Biochemist: The target is an HTH asnC-type domain-containing protein from Sphaerotilaceae, and the sequence may be one domain of it.

Target sequence: MDSTSASAVTAPAPASLDDIDRRIVDALQRQGRMTFDELAGQVQLSASAVLRRVRRLEESGVIVGYSAIVPPQRLGLTVTALIELRLEPGPAAAHALAGALQDWPEVVECLRLGCDPSRYQLKVISADLAQHGRFMTERLQTLPGLRDCHARFVLEQLRTGRSGPAA

Starting binder sequence: MIYELIVRKNGKVVERRKIKLDEDNESYLWNIEGTSVFLLVYEGKALYFAGKELYELKPGEEVEVKKDIEVILLRQ

Folding the sequences together gives this model.
Amino acid sequence: MDSTSASAVTAPAPASLDDIDRRIVDALQRQGRMTFDELAGQVQLSASAVLRRVRRLEESGVIVGYSAIVPPQRLGLTVTALIELRLEPGPAAAHALAGALQDWPEVVECLRLGCDPSRYQLKVISADLAQHGRFMTERLQTLPGLRDCHARFVLEQLRTGRSGPAA
Amino acid sequence: MIYELIVRKNGKVVERRKIKLDEDNESYLWNIEGTSVFLLVYEGKALYFAGKELYELKPGEEVEVKKDIEVILLRQ
């Protein structure tokens, strides 16, 4: 069983987590490479008990995966933009966006906004301003039903990396 | 200081946006009658896209970025 399999997308209701589960999840959100021995010390259980809990959390979809956190600058990606776009109402434009996102690795987040169902926010990471401009004019402009878009450049990221407090 | 980014098609204003040149860090993509127009404001400069390169749009300057489409930066 791979640790990041699609079975994780059917996560159970949050009320099934006990206090120890929550402490494990909180610890792993801070340091995903923490060993079972290190976790055991933090939650006052044996390493085998921690292993069983982590395995259950992974298999039930509470923990869907692990990833490295890499500053984009270390990859030569110096421009981060938050792009709000508005699409024509209805499912066709939304479907087209969802399909396009699979081919756009520079888009690292996409959210549909609650204020207007036709509005989305993308987080897009580019090597420079010219590449940002090409993303806008060569990729976003191809979306059927695109009404407008407006980007704000991110000047500083003050915090990264968490889904939210578990404990 | 407040400026306006203005886009004209065939001499008529079709898009207008107020900006604070020294404070805003944003980009804009407009679809004007099937033609993309891309402008950005970054670190005190307004820039327009021509071909695959960015060029500065200076205050008071009017530039034809595509056939019959001009962009201008005006102090308000």
């Amino acid at each position: 069983m791979d640790s990041t399999s699609a079975s994780a997308v059917t996560a159970p209701a949050p009320a099934s987590l006990d206090d120890i589960d929550r402490r494990i999840v909180d610890a792993l959100q801070r340091q995903g490479r923490m060993t079972f021995d290190e976790l055991a010390g933090q939650v006052q259980l044996s390493a085998s008990a921690v292993l069983r809990r982590v395995r259950r959390l992974e298999e039930s979809g509470v923990i869907v995966g692990y990833s490295a956190i890499v500053p984009p600058q270390r990859l030569g990606l110096t421009v981060t933009a938050l792009i709000e776009l508005r699409l024509e109402p209805g499912p066709a434009a939304a479907h087209a966006l969802a399909g396009a996102l699979q081919d756009w690795p520079e888009v690292v987040e996409c959210l549909r906004l609650g204020c207007d169902p036709s509005r989305y926010q993308l987080k897009v990471i580019s090597a420079d301003l010219a590449q940002h401009g090409r993303f806008m004019t060569e990729r976003l402009q191809t979306l059927p039903g695109l009404r407008d878009c407006h980007a704000r450049f991110v000047l500083e990221q003050l915090r990264t990396g968490r889904s939210g407090p578990a404990a | 200081m407040i400026y306006e980014l203005i886009v004209r098609k065939n001499g008529k204003v079709v898009e207008r946006r107020k900006i604070k040149l020294d404070e805003d860090n944003e980009s804009y993509l407009w679809n004007i009658e099937g033609t993309s127009v891309f402008l950005l404001v970054y670190e005190g400069k307004a820039l327009y896209f021509a071909g695959k390169e960015l060029y500065e749009l200076k205050p008071g300057e009017e530039v034809e970025v595509k056939k019959d489409i001009e962009v201008i930066l005006l102090r308000q």

Everything we discuss is computed: a model predicts the structures, and its score for the interface, not a laboratory assay, decides whether a variant counts as stronger or weaker. Each variant is compared with the parent sequence, meaning the best design so far. The first edit to the binder is L29W. Stronger binder, weaker binder, or no change?

Structural biologist: No change is predicted, so the parent sequence stays as it is. The binder's L29 sits in its third strand, where it packs against the target's M136, Q141 and C149 and pairs backbone to backbone with C149. W29 keeps all of that and also reaches T137, L146 and D148. The larger aromatic ring finds more surface to touch, yet the model expects no benefit. Presumably the extra contacts add little, or cost something elsewhere.

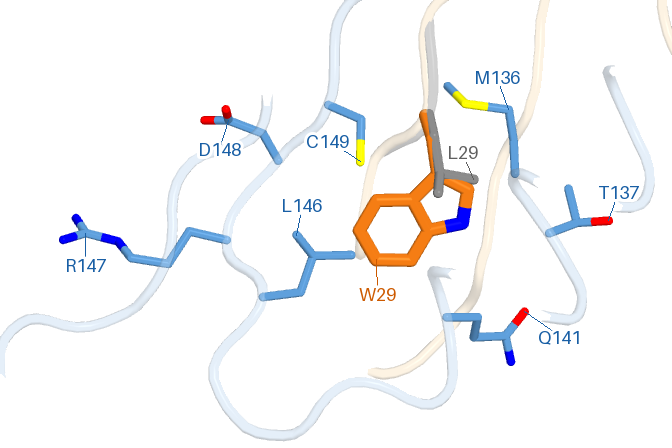
Close-up of L29W, with the old side chain in gray, the new one in orange and target residues including M136, Q141 and C149 in blue. In every panel, a dashed line is a polar contact in that particular model; a bond that most other predictions lack is treated as absent in the text.

Biochemist: Next is N31K, further along the same binder strand. Is binding to the target diminished in this variant?

Structural biologist: Yes, and by a large margin in the prediction; the parent keeps N31. In the parent, N31 has no steady contact with the target, so no obvious partner is lost. With K31, the model can no longer place the binder reliably at this site, which leaves no new contacts to interpret. The edit swaps a neutral polar side chain for a longer, positively charged one, but the contacts don't explain why that should matter so much.

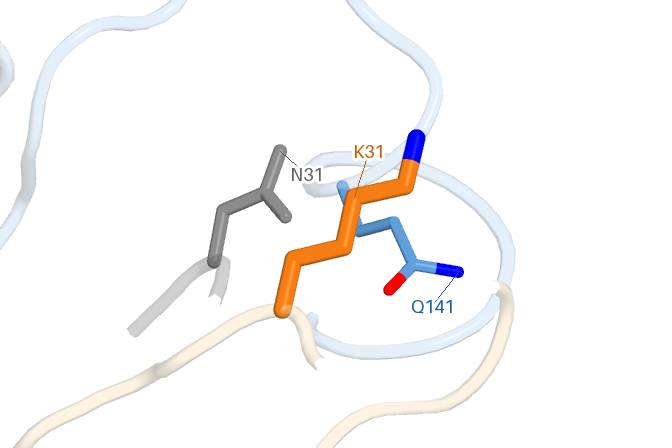
Close-up of N31K, with the target's Q141 drawn.

Biochemist: Now three edits together: E26Q, L29K and L54K. Does this variant bind the target less well than the parent sequence?

Structural biologist: Yes, far less well, according to the prediction, and none of the three is kept. In the parent, E26 hydrogen-bonds to the target's H150 and forms a salt bridge with R152. L29 packs on M136, Q141 and C149, while L54 packs on L129 and A130. In the variant, the interface can't be modelled with confidence. Q26 gives up the negative charge facing R152, and the two lysines put charge where nonpolar side chains had been packing. Either change could plausibly hurt, but this trial can't separate them.

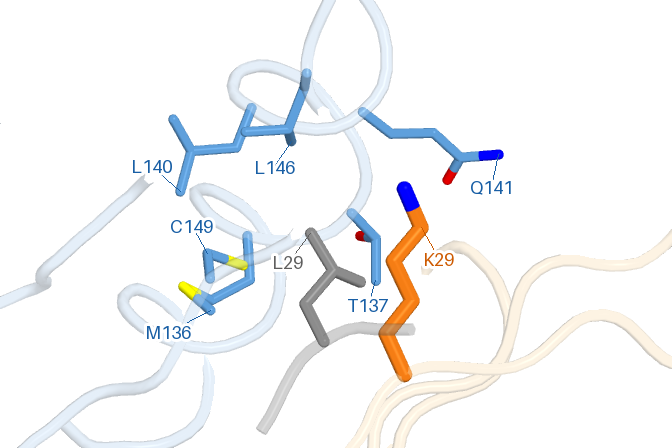
Close-up of L29K, with target residues including M136, Q141 and C149 drawn.

Biochemist: A single edit, then: Y42W, in the binder's fourth strand. Which bin does it go in: stronger, weaker or unchanged?

Structural biologist: Weaker binder, by prediction, so Y42 remains in the parent. Y42 packs on the target's L129 and F153. W42 still packs on both and adds L155. On contacts alone, the variant looks at least as good, so they don't account for the result. It is a useful caution: a bigger aromatic side chain can touch more of the target and still be ranked lower.

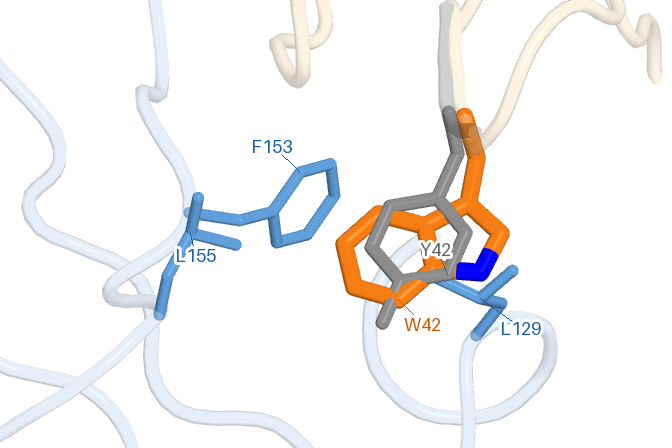
Close-up of Y42W, with the target's L129, F153 and L155 drawn.

Biochemist: What about S27Q, back in the third strand? Is predicted binding diminished?

Structural biologist: Yes, diminished, and the parent keeps S27. That serine hydrogen-bonds to the target's H132, packs on F153 and pairs through its backbone with A151. With Q27, the model offers no dependable arrangement of the interface, so we can't say which of those contacts would survive. Glutamine is also polar, so polarity alone doesn't distinguish the two. Size might: the longer side chain may not fit where the small serine does.

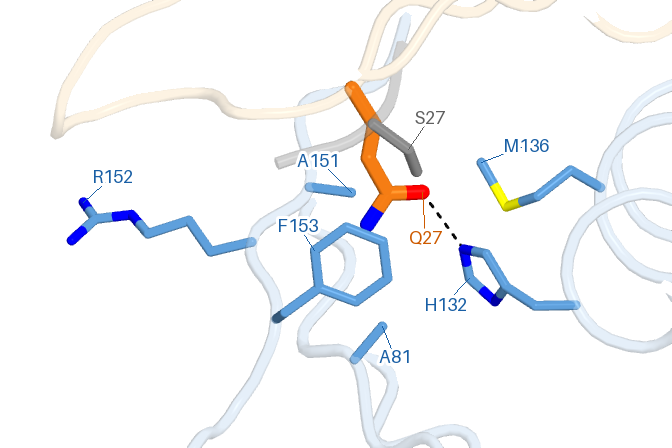
Close-up of S27Q, with target residues including H132, A151 and F153 drawn.

Biochemist: The next variant combines E26D, V41I and K52F. Does it bind less well than the parent sequence?

Structural biologist: Yes, it is predicted to bind less well, and the parent is unchanged. E26 carries the hydrogen bond to the target's H150 and the salt bridge with R152. V41 only grazes F153, and K52, in a loop, makes slight contact with R134 and E138. The variant's interface is too uncertain to read contact by contact. D26 keeps the negative charge but is shorter, so it may reach its partners less easily. F52 removes a positive charge near E138. The trial can't say which edit matters.

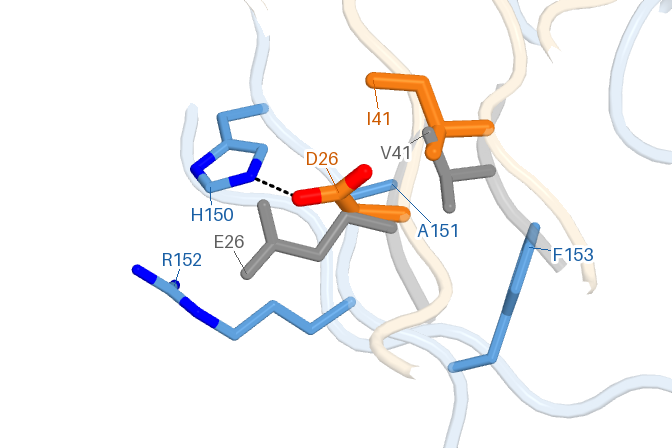
Close-up of E26D and V41I, with the target's H150, A151, R152 and F153 drawn.

Biochemist: Another trio: R17Q, N25V and E26L. Stronger, weaker or no change?

Structural biologist: Weaker binder, and far weaker in the prediction, so all three parent residues stay. R17 lies near the target's H150 with little real contact. N25 packs on F153 and L155 and pairs with F153 through its backbone, while E26 has its polar contacts with H150 and R152. The model finds no reliable pose for the variant. One plausible contributor is E26L, since leucine can neither form a salt bridge with R152 nor hydrogen-bond through its side chain. The other two edits remain possible causes as well.

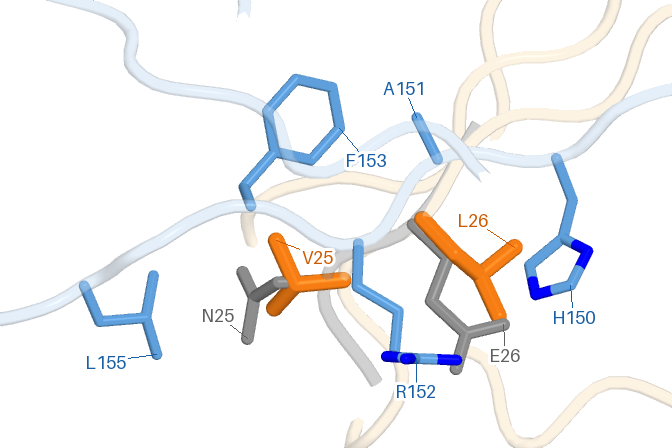
Close-up of E26L and N25V, with target residues including H150, R152, F153 and L155 drawn.

Biochemist: Then E26W, Y42W and K52I together. Is binding to the target diminished here?

Structural biologist: No, it is predicted to be undiminished, though not improved either, so the parent carries on unaltered. W26 still packs on the target's H150 but loses the hydrogen bond to it and both contacts with R152. W42 keeps L129 and F153. I52 gains a hydrogen bond from its backbone to R134. Nearby, the binder's Y28 picks up a hydrogen bond to D148 and packs on D148 and C149, while N25 loses its backbone pairing with F153 and its packing on L155, and S27 no longer packs on F153. The gains and losses may roughly cancel, which would hide the effect of any single edit.

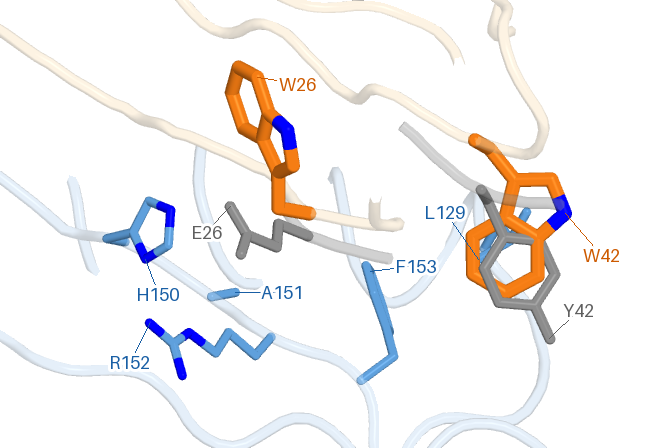
Close-up of E26W and Y42W, with target residues including L129, H150, R152 and F153 drawn.

Biochemist: K52R is a conservative swap, one positive side chain for another. Does the variant bind less well than the parent sequence?

Structural biologist: No, it is predicted to bind better, and R52 is carried forward into a new parent. K52 had only slight contact with the target's R134 and E138. R52 forms a salt bridge with E138, packs on R134 and hydrogen-bonds to R134 through its backbone. It does sit close to R134's like charge, but the binder's neighbouring E53 now forms a salt bridge with R134. L40 also packs on L129. The likely gain is the firmer pairing of R52 with the acidic E138.

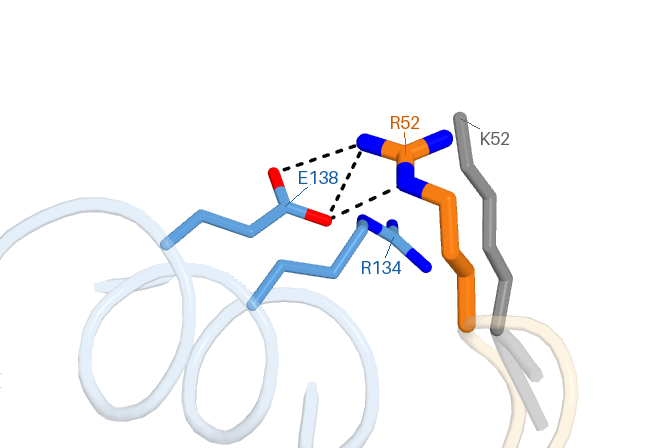
Close-up of K52R, with the target's R134 and E138 drawn.

Biochemist: On that new parent, the edits are R17M, L29I and R52Y. How would you sort this variant?

Structural biologist: As a weaker binder, by prediction; the parent keeps R17, L29 and R52. Y52 barely meets the target's R134 and E138, and without arginine's charge the salt bridge with E138 is gone. E53 loses its salt bridge with R134 too. I29 still packs on M136 and Q141 and gains T137, but gives up C149. M17 has no steady contact. The lost charge pairing at position 52 is a reasonable suspect, though the three edits were not tested apart.

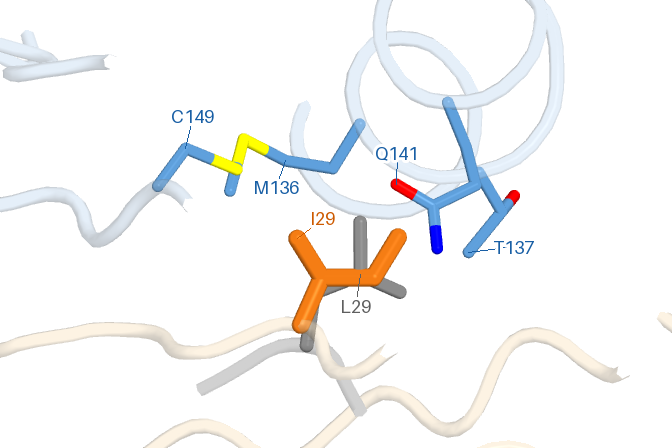
Close-up of L29I, with the target's M136, T137, Q141 and C149 drawn.

Biochemist: Three more at once: Y28F, F49M and R75E. Is binding diminished?

Structural biologist: No; it is predicted to be greatly enhanced, and the parent now carries F28, M49 and E75 alongside R52. The contacts barely hint at why. F28 packs on the target's H150 just as Y28 did, only without the hydroxyl. M49 still packs on G133 and T137 but leaves R134. Position 75 touches nothing on the target before or after, although its charge flips from positive to negative. The gain belongs to the set, and the contacts don't show which edit drives it.

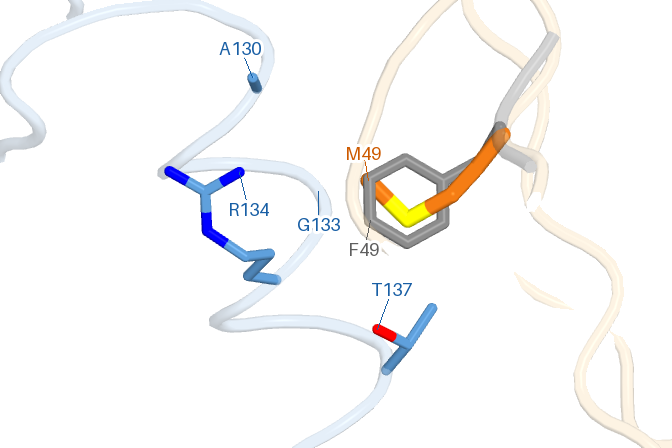
Close-up of F49M, with the target's A130, G133, R134 and T137 drawn.

Biochemist: E53S removes an acidic residue beside R52. Does the variant bind less well than the parent?

Structural biologist: No, just as well, the model predicts, so there is no reason to replace E53 in the parent. E53 forms a salt bridge with the target's R134, and S53, being uncharged, has no steady contact at all. That suggests the salt bridge contributes little overall, even though it looks attractive in the modelled structure.

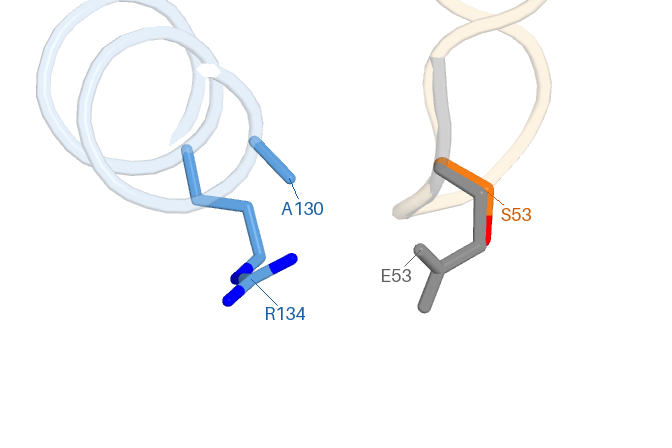
Close-up of E53S, with the target's A130 and R134 drawn.

Biochemist: L54Q, right next door, trades a nonpolar side chain for a polar one. Stronger, weaker or the same?

Structural biologist: Weaker binder, by a large predicted margin, and L54 stays. L54 packs on the target's L129 and A130. Q54 loses that packing, and its side chain hydrogen-bonds to the backbone of L129 instead. Elsewhere, R52 loses its backbone hydrogen bond to R134, M49 leaves G133, and L29 swaps packing on T137 for backbone pairing with C149. Most simply, one new hydrogen bond doesn't make up for the lost nonpolar packing.

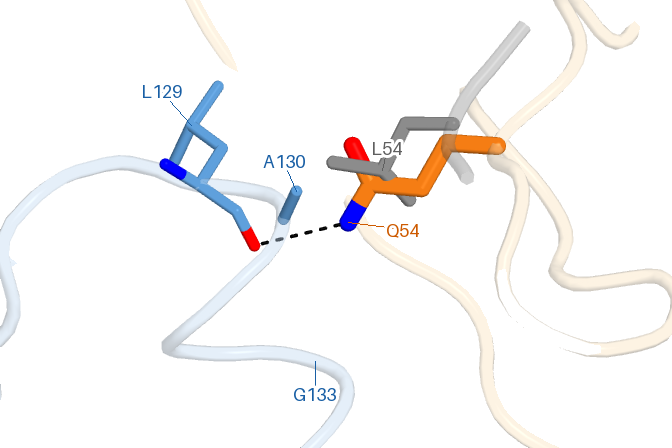
Close-up of L54Q, with the target's L129, A130 and G133 drawn.

Biochemist: F38W keeps an aromatic side chain in the fourth strand. Is binding to the target diminished?

Structural biologist: Yes, strongly diminished in the prediction, so the parent retains F38. Both F38 and W38 pack on the target's H132, G133, M136 and T137, so the direct contacts look the same. The neighbours differ: N25 loses L155, S27 loses F153 and L29 loses T137, while L29 and N31 gain backbone pairing with C149 and R147, and M49 reaches A130. Perhaps the bulkier tryptophan fits only by shifting the residues around it.

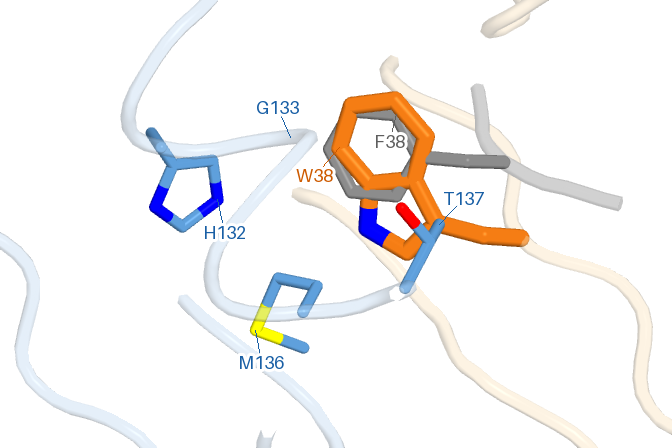
Close-up of F38W, with the target's H132, G133, M136 and T137 drawn.

Biochemist: Back to position 53, with E53D this time. Does it bind less well than the parent sequence?

Structural biologist: No, just as well, according to the prediction, and the parent keeps E53. D53 has the same charge on a shorter side chain and only just meets the target's R134, so the salt bridge is lost. That agrees with E53S: this contact seems dispensable.

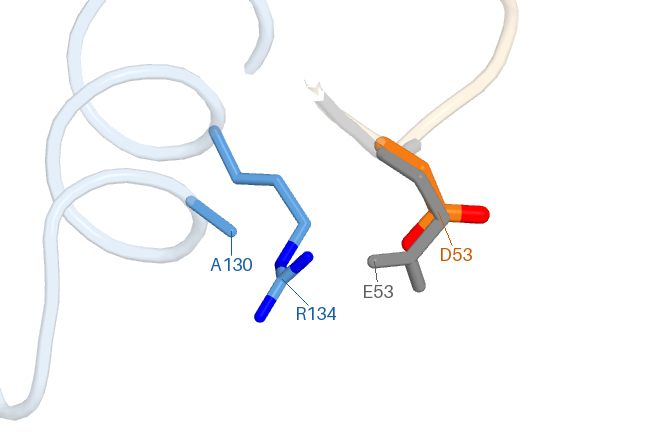
Close-up of E53D, with the target's A130 and R134 drawn.

Biochemist: L54K appeared earlier within a trio. Now it stands alone on the current parent. Which bin?

Structural biologist: Weaker binder, again by a large predicted margin; L54 holds its place. K54 has only faint contact with the target's L129 and A130, where L54 packed firmly. S27 also loses F153, L29 loses T137 and F38 loses H132. L29 regains backbone pairing with C149, N31 hydrogen-bonds to the backbone of L146, and E15 comes near the like-charged D148. A charged side chain probably suits this nonpolar patch poorly. So L54K alone is enough to do harm here, though that doesn't clear its earlier companions.

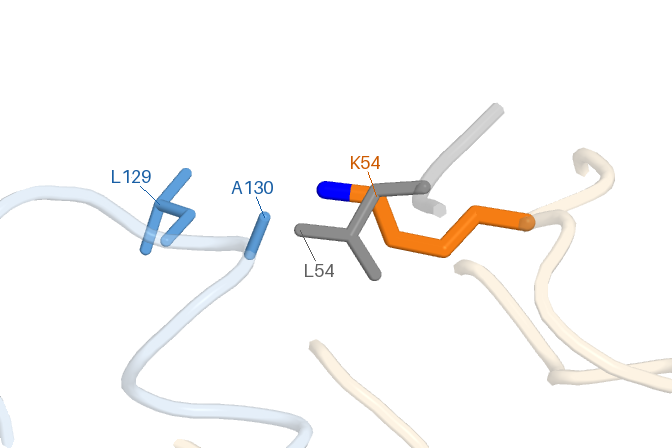
Close-up of L54K, with the target's L129 and A130 drawn.

Biochemist: And R52I, which takes the arginine away by itself. Is binding diminished?

Structural biologist: Yes, it is predicted to be diminished, and R52 stays. I52 keeps the backbone hydrogen bond to the target's R134 and still packs on it, but an uncharged side chain can't maintain the salt bridge with E138. E53's salt bridge with R134 goes too, but losing that one made no difference in the position 53 variants. The pairing with E138 is therefore the likelier loss to matter.

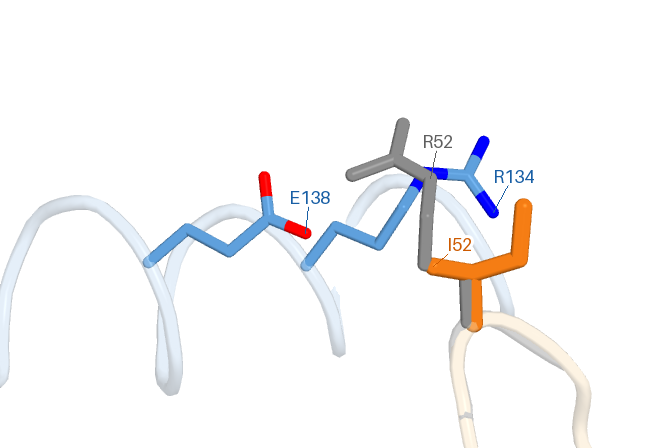
Close-up of R52I, with the target's R134 and E138 drawn.

Biochemist: Where does that leave the best design?

Structural biologist: It is the current parent, which differs from the start by K52R, Y28F, F49M and R75E, and is predicted to bind far better than the start.

Best design sequence: MIYELIVRKNGKVVERRKIKLDEDNESFLWNIEGTSVFLLVYEGKALYMAGRELYELKPGEEVEVKKDIEVILLEQ

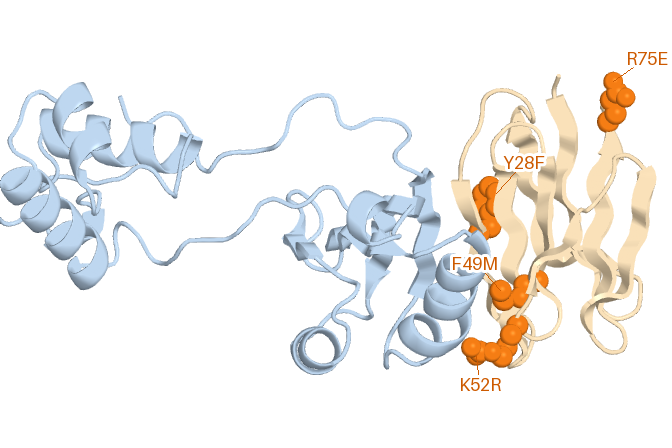
The whole final complex, with the target in pale blue, the binder in pale orange and the side chains that differ from the start as orange spheres.

Biochemist: So what does this target want from a binder?

Structural biologist: The predictions favor a nonpolar core against the target's helices. Position 54 needs a nonpolar side chain such as leucine over L129 and A130; glutamine and lysine both cost a great deal. Position 38 favors phenylalanine over tryptophan. Position 29 suits leucine, and tryptophan is tolerated; isoleucine and lysine appeared only in losing groups, so their own effects are uncertain.

Position 52 calls for arginine, facing E138. It beats lysine, and isoleucine in its place is weaker. Position 53 is forgiving, since its salt bridge with R134 can go at no predicted cost.

Along the target strand from C149 to F153, the binder's third strand supplies backbone pairing and small or polar side chains. Serine is preferred to glutamine at 27. Glutamate at 26 has sensible partners in H150 and R152, but its replacements were only ever tested in groups. At 42, tyrosine is favored over tryptophan when tested alone. Lysine at 31 is best avoided, for reasons the contacts don't reveal.

F28, M49 and E75 are worth keeping as a set, because their separate contributions are unknown. Above all, avoid putting polar or charged side chains into the L129 and A130 patch, and don't assume that a larger aromatic is an improvement because it touches more.